Q: The target is a diguanylate cyclase (GGDEF)-like protein from Halanaerobium.

Target sequence: MLVNLVDVSRRVVREREIEYLSYHDSLTELYNRRYFENEMQRLDGSRRYPISIIIGDLDNLKTVNDNYGHPLGDDYLKKSAKILKDLLRGEDIIARIGGDEFAILLPETGSEGTALICDRIKKEFDRYNSANDFPIPFKISLGCATAKEKNIKLAEVYNQADKSMYKNKGRK

Starting minibinder: MDEEFEEYFDDFVEAADSGDLEELYDAYEPLADYLEENYPGFANLSEREKIRLIFRLLQARRNDPEEYEELLDYIESLAFN

A: Every structure and binding outcome here is computed, and none is measured.

Q: Should the binder with F55I and D64N bind worse than the starting design?

A: Yes, far worse, with no reliable pose predicted. The binder's Phe55 rests on the target's Ile18 and Leu21, while its Asp64 only grazes the target's His70. Losing the ring's hydrophobic cover is the likelier cause, though the edits are not separated.

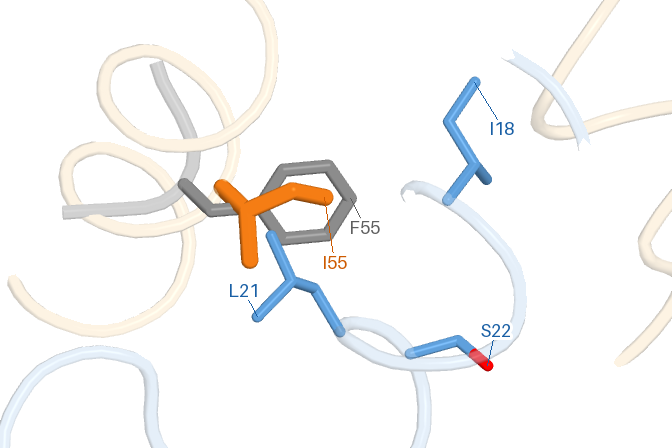
F55I beside the target's Ile18, Leu21 and Ser22, with the old side chain gray, the new one orange and target residues blue. Dashes in these pictures mark polar contacts in a single prediction; the description keeps to bonds found in a majority of the models.

Q: Are E47N, R48Y and R56G likely to harm binding?

A: Yes, severely, and the model finds no convincing placement. The binder gives up Glu47's packing on the target's Arg14, along with the salt bridges from Arg48 and Arg56 to the target's Glu17 and Asp74. Glycine may also loosen the helix.

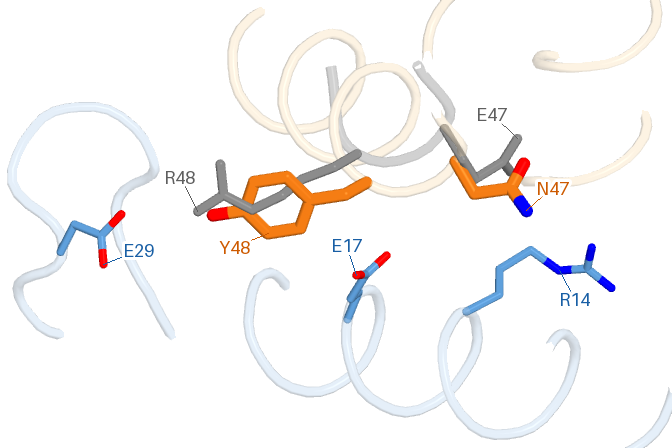
E47N and R48Y near the target's Arg14, Glu17 and Glu29.

Q: Do A16Y and I51V tend to improve or spoil binding?

A: They are predicted to improve it, and this design becomes the current lead. The binder's Tyr16 keeps alanine's backbone hydrogen bond to the target's Arg34, and its ring now lies against that arginine and hydrogen bonds to Asn32. Val51 touches the same target residues as isoleucine. The added contacts point toward tyrosine, without isolating it.

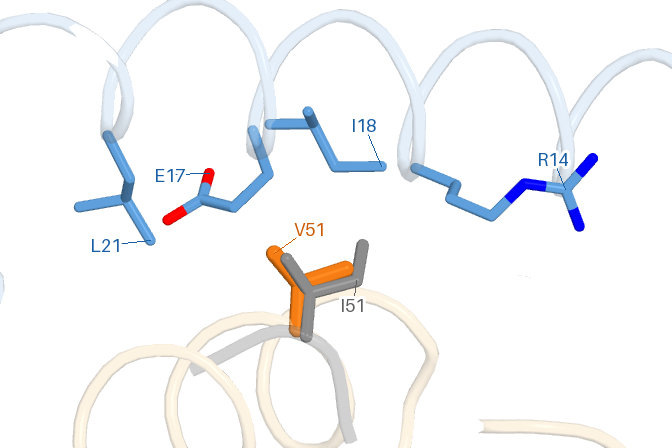
I51V among the target's Arg14, Glu17, Ile18 and Leu21.

Q: Would L24Y, Y25L and Y28R compromise the binder's hold?

A: Yes, greatly in the prediction, which yields no dependable pose. The original binder residues gather around the target's Ile18. Reshaping them together and adding a charge near the target's Arg14 plausibly disrupts that greasy cluster.

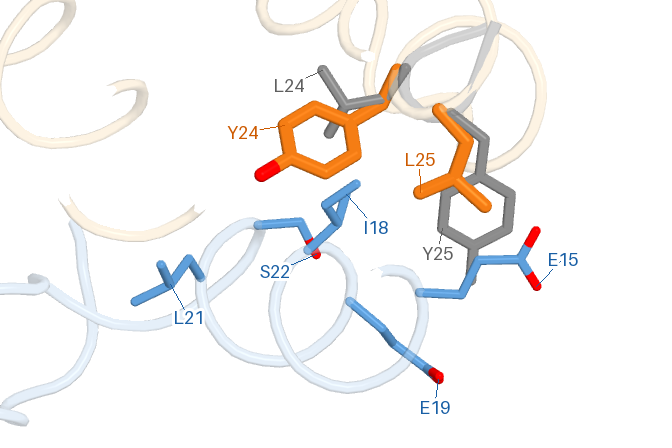
L24Y and Y25L, laid onto the earlier design's pose, near the target's Glu15, Ile18, Glu19, Leu21 and Ser22.

Q: Do Y25I and Q59E favour or disfavour binding?

A: They favour it in the model, and the lead takes both. The binder's Ile25 preserves the packing on the target's Glu15 and Ile18. Glu59 trades glutamine's hydrogen bond to the target's Asp25 for a nearby like charge, but engages Ser26 through both backbone and side chain, which may compensate. The binder's Glu29 also gains a salt bridge to the target's Arg14.

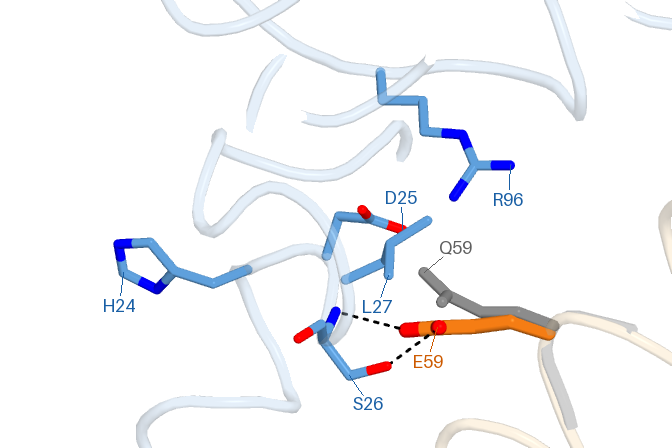
Q59E beside the target's His24, Asp25, Ser26, Leu27 and Arg96.

Q: Should R52K with R56K bind worse than the current lead?

A: Yes, it is expected to bind worse. The binder's Arg52 forms salt bridges with the target's Glu17 and Glu29 and hydrogen bonds to the Ser26 backbone, while Arg56 pairs with the target's Asp74. The lysines barely make contact, suggesting that charge alone cannot replace arginine's reach and broad hydrogen-bonding head.

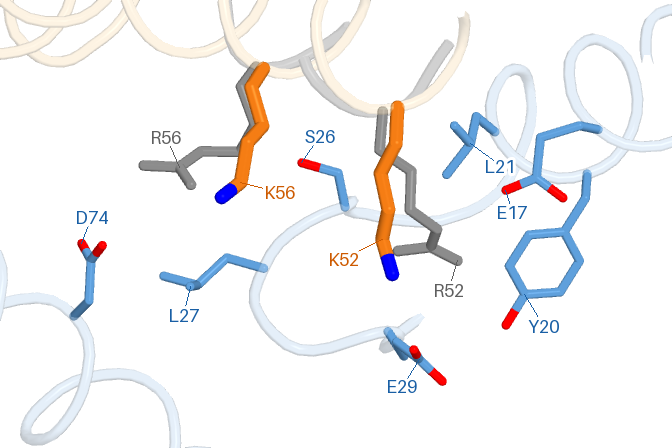
R52K and R56K near the target's Glu17, Leu21, Ser26, Glu29 and Asp74.

Q: Are R52Q and R56K likely to be harmful?

A: Yes, very harmful by prediction. The binder's Gln52 manages only a hydrogen bond to the target's Glu17, and Lys56 again misses Asp74. This differs from the previous design only at position 52, so positive charge there probably helps even when poorly placed.

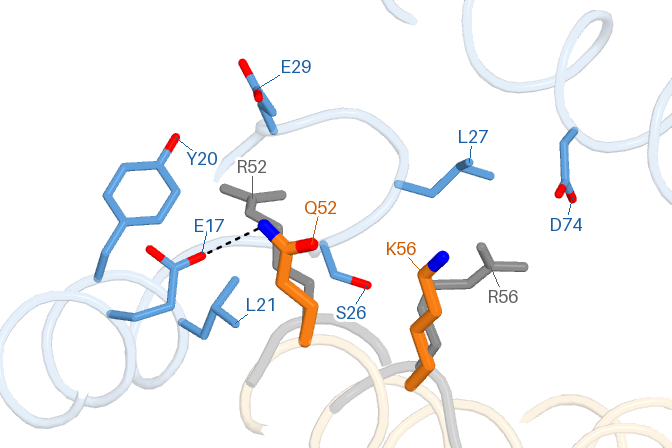
R52Q and R56K near the target's Glu17, Leu21, Ser26, Glu29 and Asp74.

Q: Do I25R and N63L improve or spoil binding?

A: They seem to do neither in the model, so the lead stands. The binder's Arg25 keeps isoleucine's packing and adds a salt bridge to the target's Glu19. Leu63, like asparagine, lies on the target's Gly98 and Gly99. Packing lost at the binder's Arg56 and Asp64 may offset any gain.

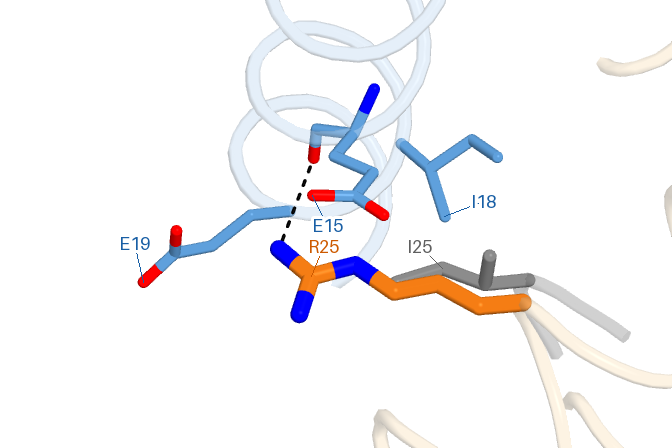
I25R beside the target's Glu15, Ile18 and Glu19.

Q: Would R48Y and F55Y compromise the hold?

A: Yes, the predicted hold is far weaker. The binder's Tyr48 touches the target's Glu17 but cannot keep the salt bridge. Tyr55 stays on the target's Ile18 and Leu21 and hydrogen bonds to the Ile18 backbone, yet its hydroxyl may crowd a hydrophobic spot.

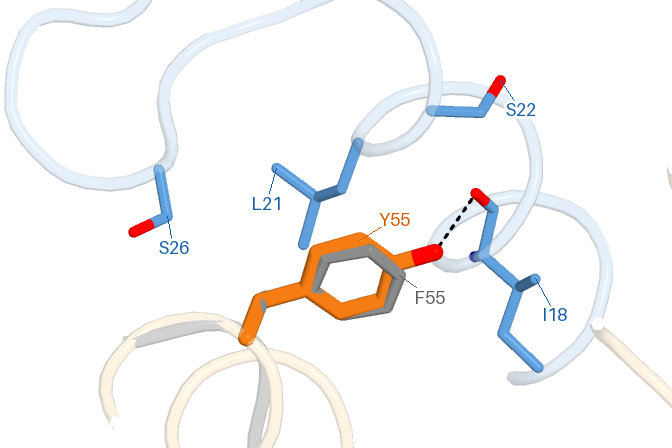
F55Y against the target's Ile18, Leu21, Ser22 and Ser26.

Q: Do Y16F, R56Y and D64Y favour or disfavour binding?

A: They are predicted to disfavour it. Without a hydroxyl, the binder's Phe16 loses the hydrogen bond to the target's Asn32. Tyr56 reduces the salt bridge with the target's Asp74 to a hydrogen bond, and Tyr64 leaves the target's His70 for Arg96 and Gly99. The new contacts apparently do not repay the old.

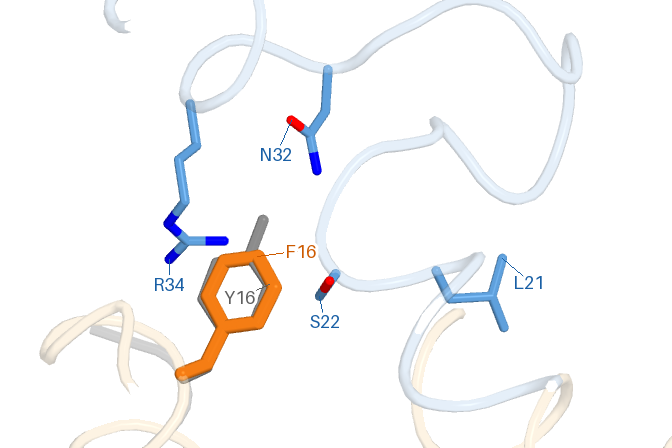
Y16F near the target's Leu21, Ser22, Asn32 and Arg34.

Q: Should E29D, N63M and E67Q bind worse than the current lead?

A: No, this design is expected to bind better, and it becomes the lead. The binder's Asp29 keeps the salt bridge to the target's Arg14, and Met63 still covers Gly98 and Gly99. Gln67 turns a like-charge approach to the target's Asp74 into a hydrogen bond, a plausible but unisolated source of the gain.

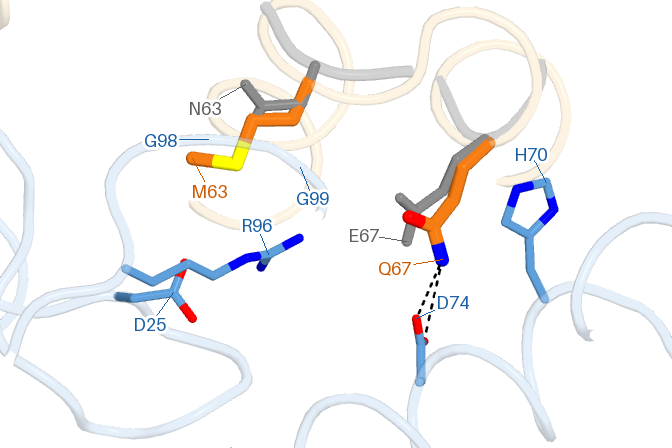
N63M and E67Q near the target's Asp25, His70, Asp74, Arg96, Gly98 and Gly99.

Q: Are R52I and E59Y likely to harm binding?

A: Yes, the computed harm is large. The binder's Ile52 only brushes the target's Leu21 and cannot supply arginine's polar network. Tyr59 abandons the target's Ser26 for hydrogen bonds to Asn32 and the backbone of Leu21 and His24, so neither position engages Ser26 any longer.

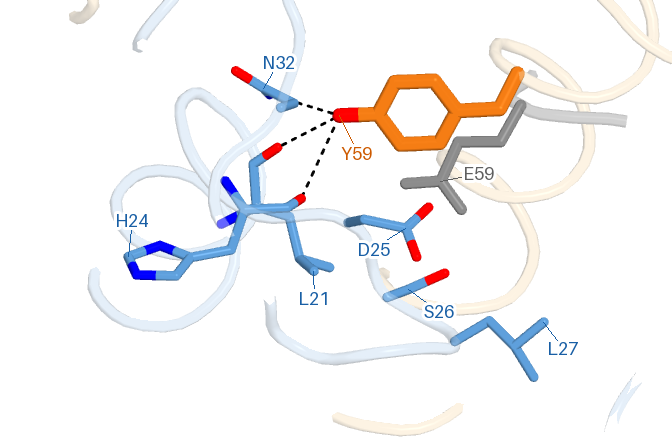
E59Y near the target's Leu21, His24, Asp25, Ser26, Leu27 and Asn32.

Q: Do E47D and R52L improve or spoil binding?

A: They spoil it badly in the prediction. The binder's shorter Asp47 loses the salt bridge that glutamate now makes with the target's Arg14. Leu52 packs on the target's Leu21 but leaves Glu17 and Glu29 without arginine's charge, so packing alone seems insufficient.

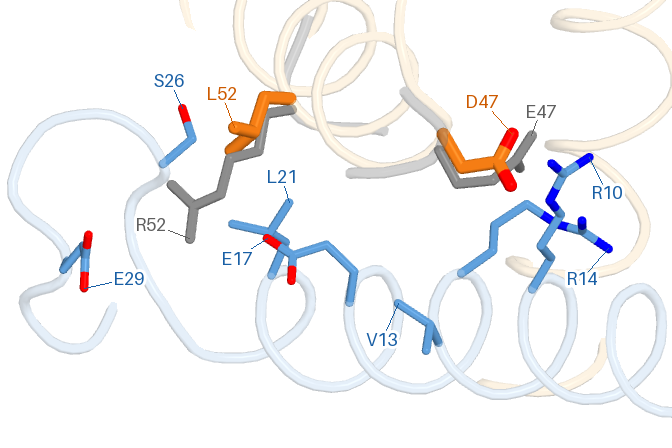
R52L and E47D near the target's Arg10, Arg14, Glu17, Leu21, Ser26 and Glu29.

Q: Would E59N and Q67K compromise the hold?

A: Yes, the modelled hold is much weaker. The binder's Asn59 hydrogen bonds to the target's Asp25 and Ser26, and Lys67 gains a salt bridge to Asp74, which looks attractive. Some packing on the target's Ser26 and His70 disappears, as does the bond to the Ser26 backbone, but the contacts do not explain so large a drop.

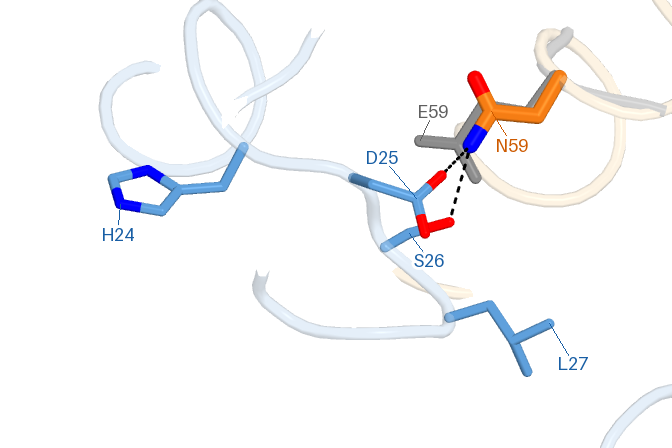
E59N beside the target's His24, Asp25, Ser26 and Leu27.

Q: Do L24D and E70S favour or disfavour binding?

A: They disfavour it, by prediction. The binder's Asp24 bonds to the target's Ser22 and Arg34 but gives up leucine's packing on Ile18. Ser70 loses glutamate's hold on the target's His70, and the binder's Asp64 and Gln67 lose packing there too. Either loss could outweigh the new bonds.

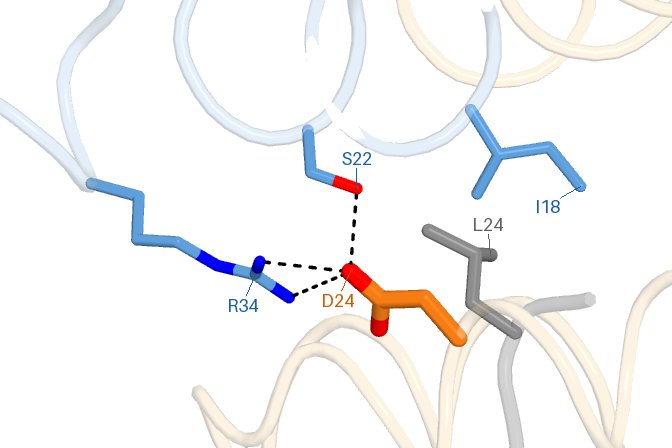
L24D near the target's Ile18, Ser22 and Arg34.

Q: Should L21Y with F55Y bind worse than the current lead?

A: Yes, far worse in the model. The binder's Tyr21 gains a hydrogen bond to the backbone of the target's Glu15 but comes off Ile18. Tyr55 keeps phenylalanine's packing partners. Both designs carrying F55Y fare poorly, which casts suspicion on its hydroxyl, although it never appears alone.

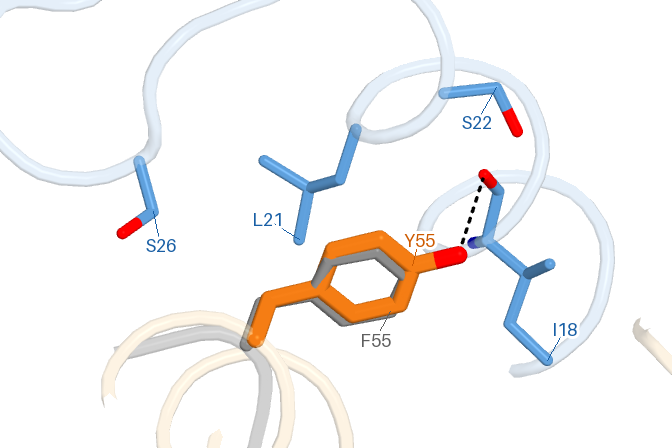
F55Y beside the target's Ile18, Leu21, Ser22 and Ser26.

Q: Are V51I, R52K and M63N likely to be harmful?

A: Yes, a large loss is predicted. The binder's Ile51 keeps valine's contacts, while Asn63 slips off the target's Gly98. Lys52 again fails to reproduce arginine's salt bridges, probably the main cost, and the binder's Glu47 loses its pairing with the target's Arg14.

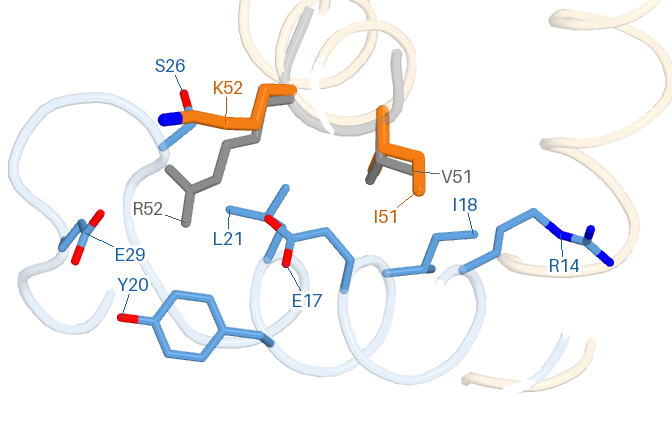
V51I and R52K near the target's Arg14, Glu17, Ile18, Leu21, Ser26 and Glu29.

Q: Which design is best overall?

A: The one carrying A16Y, Y25I, E29D, I51V, Q59E, N63M and E67Q. It is predicted to bind far better than the start, with a confidently modelled interface.

Its sequence: MDEEFEEYFDDFVEAYDSGDLEELIDAYDPLADYLEENYPGFANLSEREKVRLIFRLLEARRMDPEQYEELLDYIESLAFN

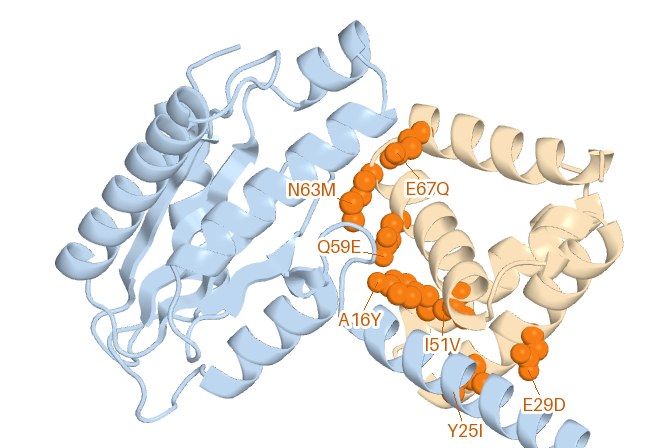
The whole final complex, with the target pale blue, the binder pale orange and side chains that differ from the start as orange spheres.

Q: What does this target want from a binder?

A: The predictions favour a hydrophobic cluster around the target's Ile18, built from the binder's Leu21, Leu24, Ile25, Tyr28, Val51 and Phe55. Position 25 appears the most tolerant, since tyrosine, isoleucine and arginine all pack there.

Around it they favour complementary charges. The binder's Arg48, Arg52 and Arg56 meet the target's Glu17, Glu29 and Asp74, while its Asp29 and Glu47 meet the target's Arg14. Arg52 has the strongest support, as every design replacing it fares worse.

At the edges, the favoured binder residues are Tyr16 for the target's Asn32 and Arg34, Glu59 for Ser26, Met63 for Gly98 and Gly99, and neutral Gln67 for Asp74, with Asp64 and Glu70 holding the target's His70.

Although the edits always come in groups, the predictions argue against swapping those arginines even for lysine, replacing Phe55, shortening Glu47 or Glu59, or trading packing on the target's Ile18 for new polar bonds.